A nanobody against a bacterial PIN domain-containing protein

The binder covers a surface of a bacterial PIN domain-containing protein formed by its C-terminal strand, the flanking loops and neighbouring helices. Charged side chains lie here among hydrophobic ones and exposed backbone.

Target sequence: MAFLLDSNIIIYSYSSEYEYLRALIVDESCIVSEISRVEVLGYHKLKKEEEKYVKDVFKYAPIIVPDEDVFDRAIEIRKKYNLKLGDSLIAATASVHDLEIYTRNLGDFERVIGLKCFNPIH

Starting nanobody: EVQLVESGGGLVQPGGSLTLSCAASGFTFSLYQMAWYRQAPGKKRELVAGINRYGILEYMDSVKGRFTISRDNAKNSVYLQMNSLRAEDTAVYYCATIQSRDYYSRSRSDILWGQGTLVTVSS

Modelled complex:
């Protein structure tokens, strides 16, 4: 089953503590979003070494470019469930594309009715 | 063990009404979202209506204004009131919940299904 990585899972996969997450990134079923590319690479405190690693992830992983259907669903999700902008867009991407979300933040995503989530950490 | 038992399906004329019920057991009902899905022959199973632990509701567009989901936490039950039924509402209706389960010190959401109840709308 295809799965969508939340931005934080991508970040954590850089660290030695969570190195086991790198197996997810190379998995054939792994998908990332352009939303995550903006959130991660656009972070003003991103370290040079992290940036190099993350650029490689987004270079090689299959990536979804959000379309009008994703944005329309994100508007609904944000209004209805009071999620932050980034989380709303990730949840909408998963909803529209029938993907499971891999995230540390199960609490926020579990509010969205019908959304499947997995916390791969710990 | 989680169990979901649907009831209330049947044959109804167009414009008629039915109430579906789902009795739940084996988990703390009030903490989990409940939903109704349906599957028509040759079609994918689709979300019809849902209610999460906070009382937030979802409806598919084609049933808005006609169907009402509700839950009774005291009776561990979820209901779907279906009014103004149409031929395209004919399907097997499934009660569902999404549960977070521990899996080797990790957590995964999984959809748990009832066995379904058939609704047929025919003139």
């Amino acid at each position: 089953m295809a799965f969508l990585l939340d931005s934080n899972i991508i970040i954590y996969s850089y660290s030695s503590e969570y190195e086991y997450l790198r197996a997810l990134i190379v998995d054939e079923s792994c998908i990332v979003s352009e939303i995550s590319r903006v959130e991660v690479l656009g972070y003003h405190k991103l370290k040079k070494e992290e940036e190099k690693y993350v650029k490689d992830v987004f270079k090689y992983a299959p990536i979804i470019v959000p379309d009008e259907d994703v944005f329309d669903r994100a508007i609904e999700i944000r209004k209805k469930y009071n999620l932050k902008l980034g989380d709303s867009l990730i949840a909408a991407t998963a909803s529209v594309h029938d993907l499971e979300i891999y995230t540390r933040n199960l609490g926020d995503f579990e509010r969205v009715i019908g959304l499947k989530c997995f916390n791969p950490i710990h | 063990e989680v169990q979901l038992v649907e009831s209330g399906g049947g044959l109804v004329q167009p414009g008629g009404s039915l109430t579906l019920s789902c009795a739940a057991s084996g988990f703390t009902f009030s903490l989990y979202q409940m939903a109704w899905y349906r599957q028509a022959p040759g079609k994918k199973r689709e979300l019809v209506a849902g209610i999460n632990r906070y009382g937030i509701l979802e409806y598919m567009d084609s049933v808005k204004g006609r169907f009402t989901i509700s839950r009774d936490n005291a009776k561990n039950s979820v209901y779907l009131q279906m009014n103004s039924l149409r031929a395209e509402d004919t399907a097997v209706y499934y009660c569902a919940t999404i549960q977070s389960r521990d899996y080797y010190s990790r957590s995964r959401s999984d959809i748990l299904w009832g066995q379904g109840t058939l609704v047929t709308v025919s003139s």

Numbering runs sequentially along each chain, without an antibody scheme. Initially, the binder's CDR1 and CDR2 meet the target loop around I113, CDR2 also reaches target R73, K80 and Y81, and CDR3 follows target K116 to P120. All structures and binding outcomes here come from computation, not measurement.

(1) What Q33H/L57Q does is sharply reduce predicted binding relative to the starting design. Binder Q33 originally hydrogen-bonds to the backbone of target E110 and G114, and the backbone of binder L57 to target K80. The variant cannot be placed reliably; histidine may fail to reproduce the glutamine's bonds, but neither swap is tested alone.

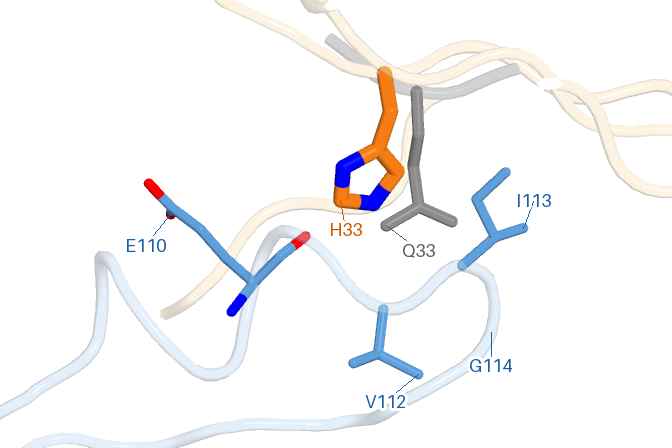
Q33H beside target E110, V112, I113 and G114, with the old side chain gray, the new one orange and target residues blue. These views use one predicted model apiece and draw its polar contacts as dashes; a bond that most other predictions lack is treated as absent in the text.

(2) The modelled interaction between the target and the Y32N/L57I variant benefits greatly, and both swaps are carried forward. Binder position 32 has no persistent contact before or after, and position 57 keeps its backbone bond to target K80. The pose shifts, however: binder R101 gains a salt bridge to target E100, binder S100 meets target L106, and binder Q33 bonds to the backbone of target V112. Binder E58 loses its salt bridge to target K80, and binder R106 leaves target F118 and P120. The gain seems indirect and cannot be assigned to either swap.

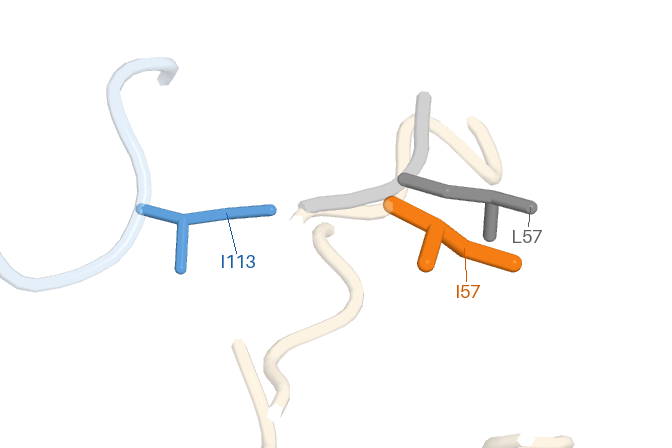
L57I with target I113.

(3) With N52F/Y54W in place, the target is predicted to be engaged far worse than by the best design so far. Binder N52 had bonded to the backbone of target R111, with binder Y54 resting against that arginine. No dependable pose emerges, perhaps because the larger aromatics crowd this loop.

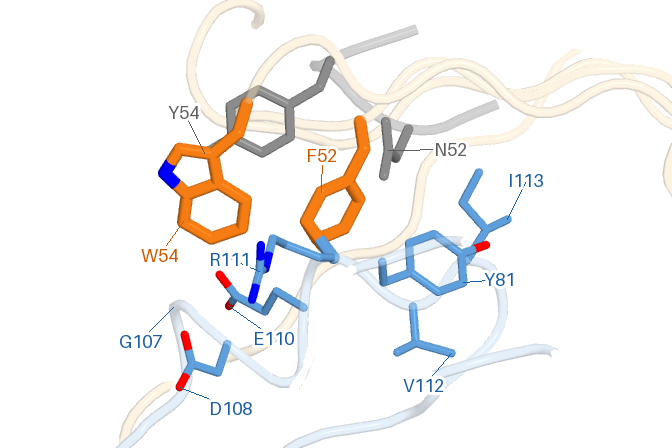
N52F/Y54W with target Y81 and E110 to I113.

(4) Y54R lowers predicted binding. Like the tyrosine, the new arginine lies against target R111, but it brings positive charges together, and their repulsion probably accounts for the loss.

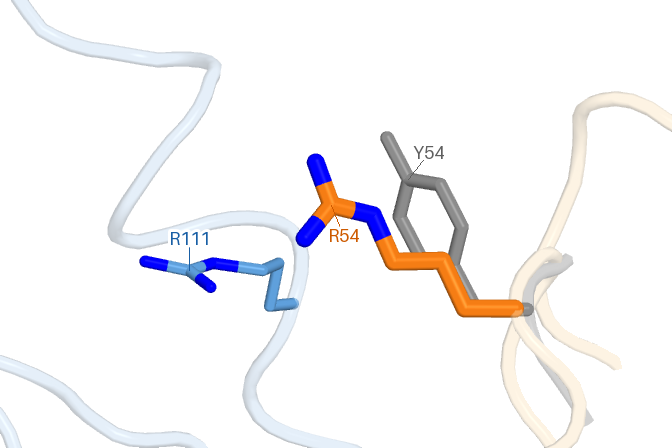
Y54R beside target R111.

(5) The computed interaction of the I56R/Y103F variant with the target suffers greatly. Binder I56 had rested on target K80 and Y81, while binder Y103 touched target H122 and paired backbones with target N119. The new pose is uncertain. Arginine beside a lysine is a plausible cause, although the swaps are not separated.

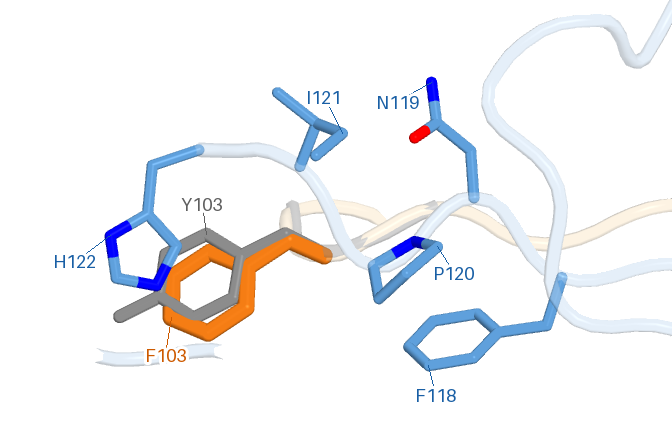
Y103F with target F118 to H122.

(6) With S100D in place, modelled engagement is far poorer than with the best design so far. The serine hydrogen-bonds to target E110 and touches target L106. Aspartate gives up both and sets a negative charge beside that glutamate, likely turning an attraction into a repulsion.

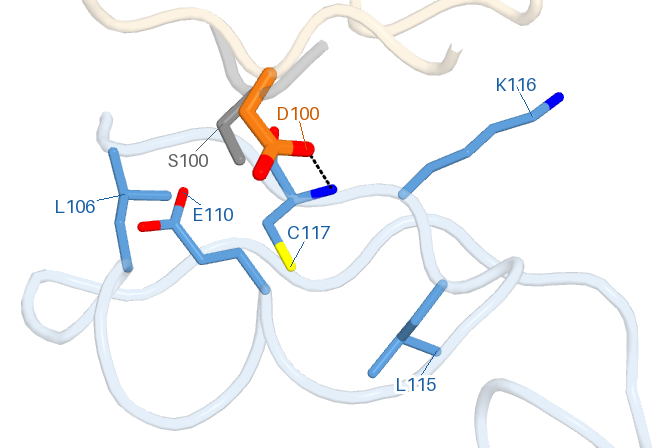
S100D among target L106, E110 and L115 to C117.

(7) What I51L/S100R does is greatly weaken predicted binding. Binder position 51 only grazes target I113 either way. The arginine replaces the serine's hydrogen bond with a salt bridge to target E110, but the pose shifts and binder R101 loses its bonds to target E100 and C117. Complementary charge may not repay that displacement, though either swap could cause it.

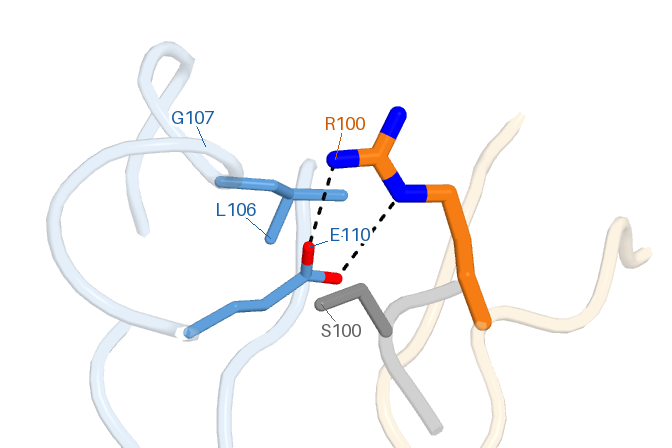
S100R with target L106, G107 and E110, the old binder laid onto the new pose.

(8) The predicted interaction between the target and the Y103Q variant is essentially unaffected, and the swap is not kept. Glutamine preserves contact with target H122 but loses the backbone bond to target N119, suggesting that neither this bond nor the ring is essential.

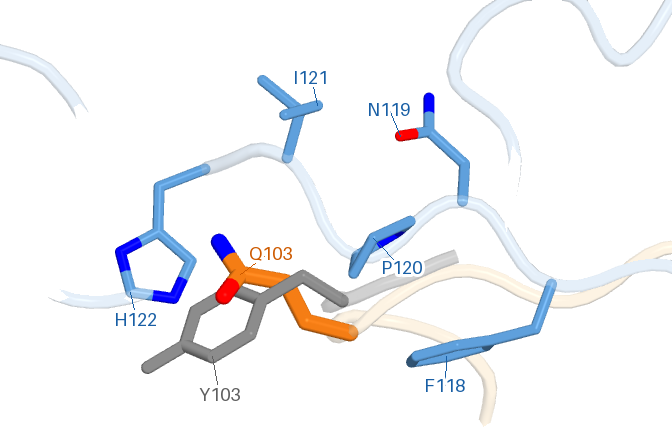
Y103Q with target F118 to H122.

(9) With N52Q in place, the target is expected to be held far more weakly than by the best design so far. The longer amide keeps the bond to the backbone of target R111 and adds one to target E110. Binder Q33, however, loses its contacts with target V112 and I113, so the extra length may disturb a close fit.

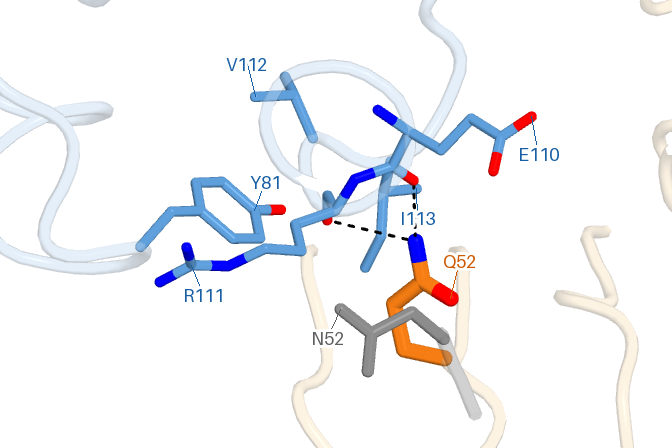
N52Q with target Y81 and E110 to I113.

(10) E58W reduces predicted binding. The glutamate forms a salt bridge with target R73 and a hydrogen bond with target Y81. Tryptophan still lies against target K80 and I113 and finds a hydrogen bond to target E76, which apparently does not replace what the carboxylate supplied.

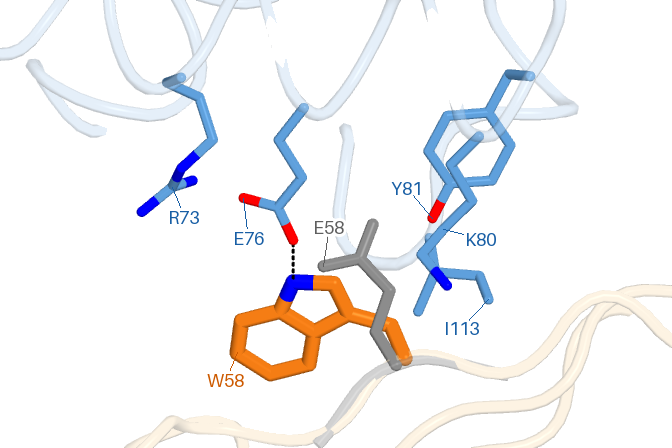
E58W among target R73, E76, K80, Y81 and I113.

(11) The modelled interaction between the target and the Y104E variant benefits, and this becomes the best design so far. The tyrosine had touched target H122, whereas the glutamate has no lasting partner. Binder R106 regains target F118, and binder Q33 loses its bond to target V112. These contacts do not clearly explain the gain.

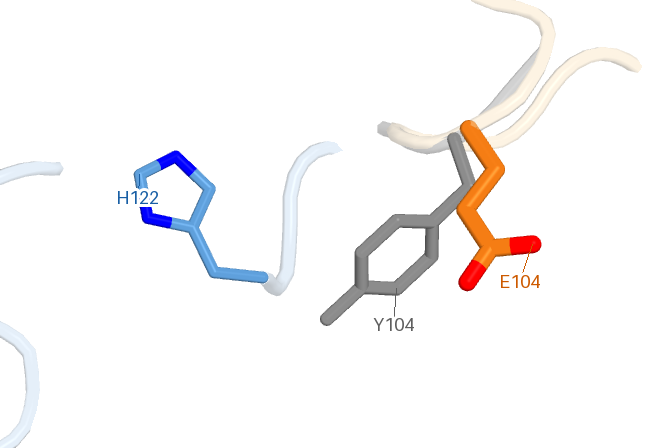
Y104E with target H122.

(12) With Y54I/D110I in place, predicted engagement falls far below that of the best design so far. Binder I54 scarcely reaches target R111, on which the tyrosine rested, and binder N52 loses target I113. Binder I110 keeps contact with target K116 and removes a like charge near target E100. Lost CDR2 packing may outweigh that relief, but the swaps' separate effects are unknown.

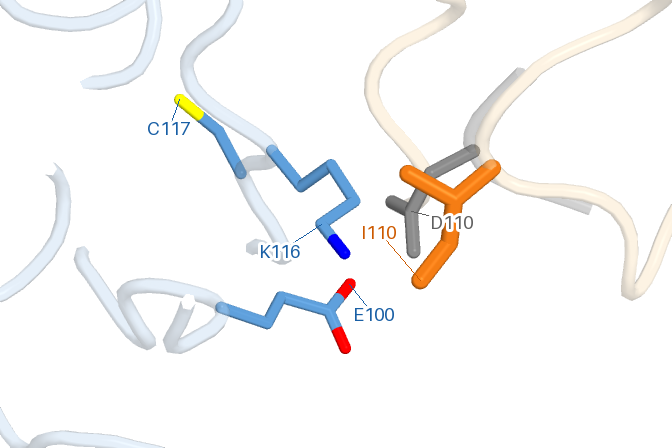
D110I with target E100, K116 and C117.

(13) What G50M/D110E does is cut predicted binding severely, leaving no trustworthy pose. Binder G50 had just brushed target I113, so there may be no room for methionine. At binder position 110, glutamate retains the negative charge that lay near target E100 and could also contribute.

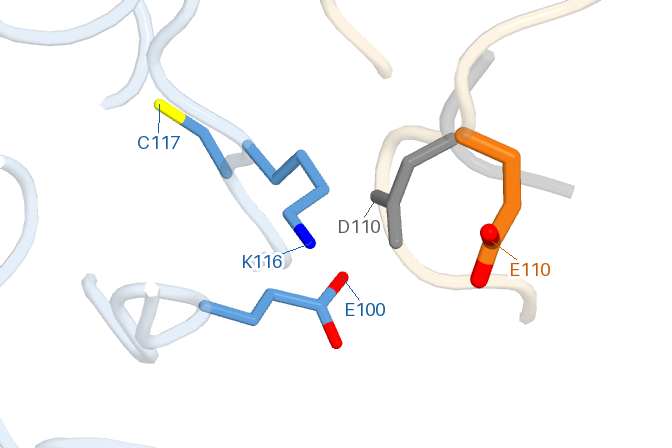
D110E with target E100, K116 and C117, the variant laid onto the earlier design's pose.

(14) The computed interaction of the G50M/N52M variant with the target suffers heavily, and its placement is unreliable. Methionine lacks the amide with which binder N52 bonds to the backbone of target R111, and both swaps add bulk near target I113. Sharing G50M with the previous variant suggests crowding without proving it.

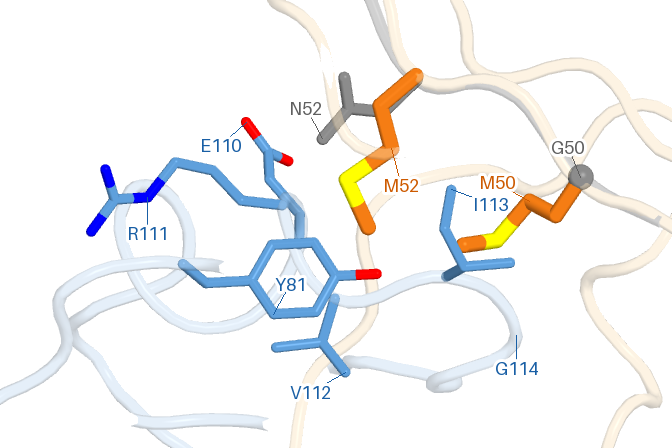
G50M/N52M with target Y81 and E110 to G114, the variant laid onto the earlier design's pose.

(15) With Y103S in place, the target is predicted to be engaged far worse than by the best design so far. Serine loses the backbone bond to target N119 and hardly reaches target H122, while binder R101 loses its backbone pairing with target C117 and N119. Since glutamine is tolerated here, a longer side chain may be needed to keep CDR3 seated.

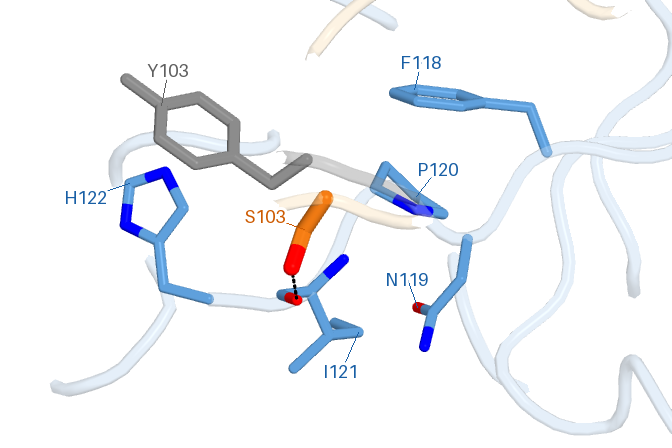
Y103S with target F118 to H122.

(16) I56Y/E58M greatly diminishes predicted binding and yields no credible pose. Both original residues lie against target K80 and Y81. Methionine cannot form the glutamate's salt bridge to target R73, a loss also seen with E58W, and tyrosine may add unwelcome bulk.

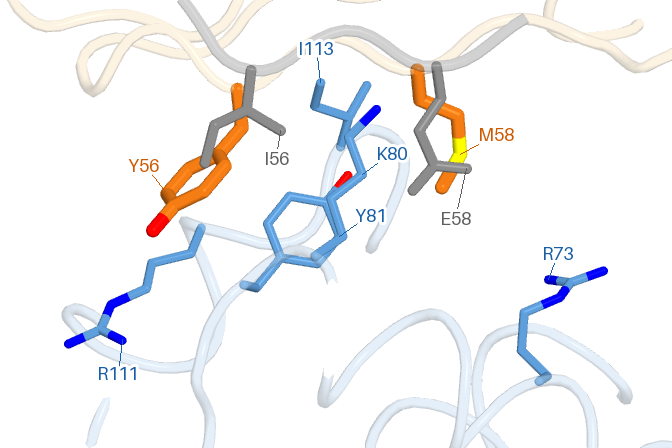
I56Y/E58M among target R73, K80, Y81, R111 and I113.

(17) The modelled interaction between the target and the R106S/I111L variant suffers. Binder positions 106 and 111 still touch target F118 and K116, respectively. Binder S100 loses its packing against target E110, while binder Q33 regains its bond to target V112, leaving the decline without an evident cause.

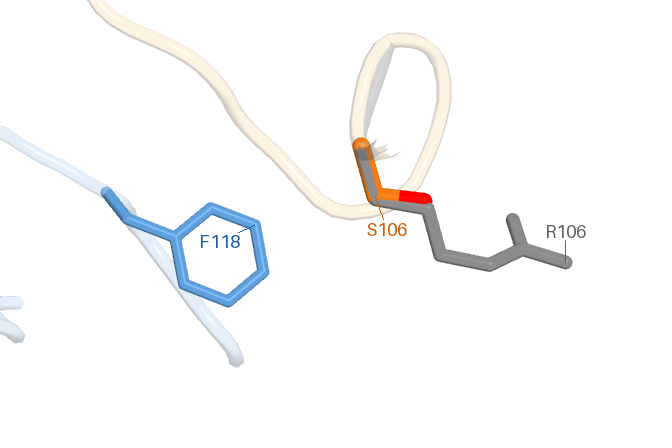
R106S beside target F118.

The best design overall carries Y32N/L57I/Y104E. It is predicted to bind far better than the start, with a confidently modelled interface.

Final sequence: EVQLVESGGGLVQPGGSLTLSCAASGFTFSLNQMAWYRQAPGKKRELVAGINRYGIIEYMDSVKGRFTISRDNAKNSVYLQMNSLRAEDTAVYYCATIQSRDYESRSRSDILWGQGTLVTVSS

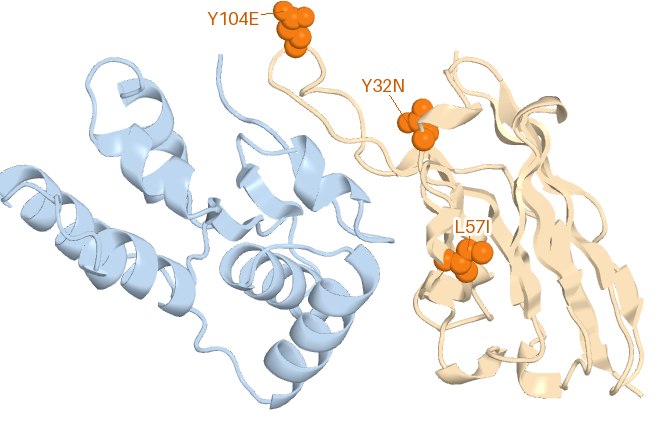
The final complex, with the target pale blue, the binder pale orange and the Y32N/L57I/Y104E side chains as orange spheres.

The predictions favor a close fit around target R111 to G114, with binder Q33 and N52 offering amides to the backbone, position 52 no longer than asparagine, and probably glycine at 50. They favor binder Y54 against target R111, binder I56 against target K80 and Y81, and a carboxylate at binder position 58 for target R73 and Y81. In CDR3, they favor a small neutral hydrogen-bonding residue at 100, binder R101 paired with the backbone of target C117 and N119, and a side chain at 103 long enough to reach target H122. Binder N32 with I57, and E104, are favored although they add no direct contact. The predictions disfavor introducing like charges beside target R111 or E110, enlarging CDR2 residues near target I113, and gaining a local bond at the expense of neighbouring contacts.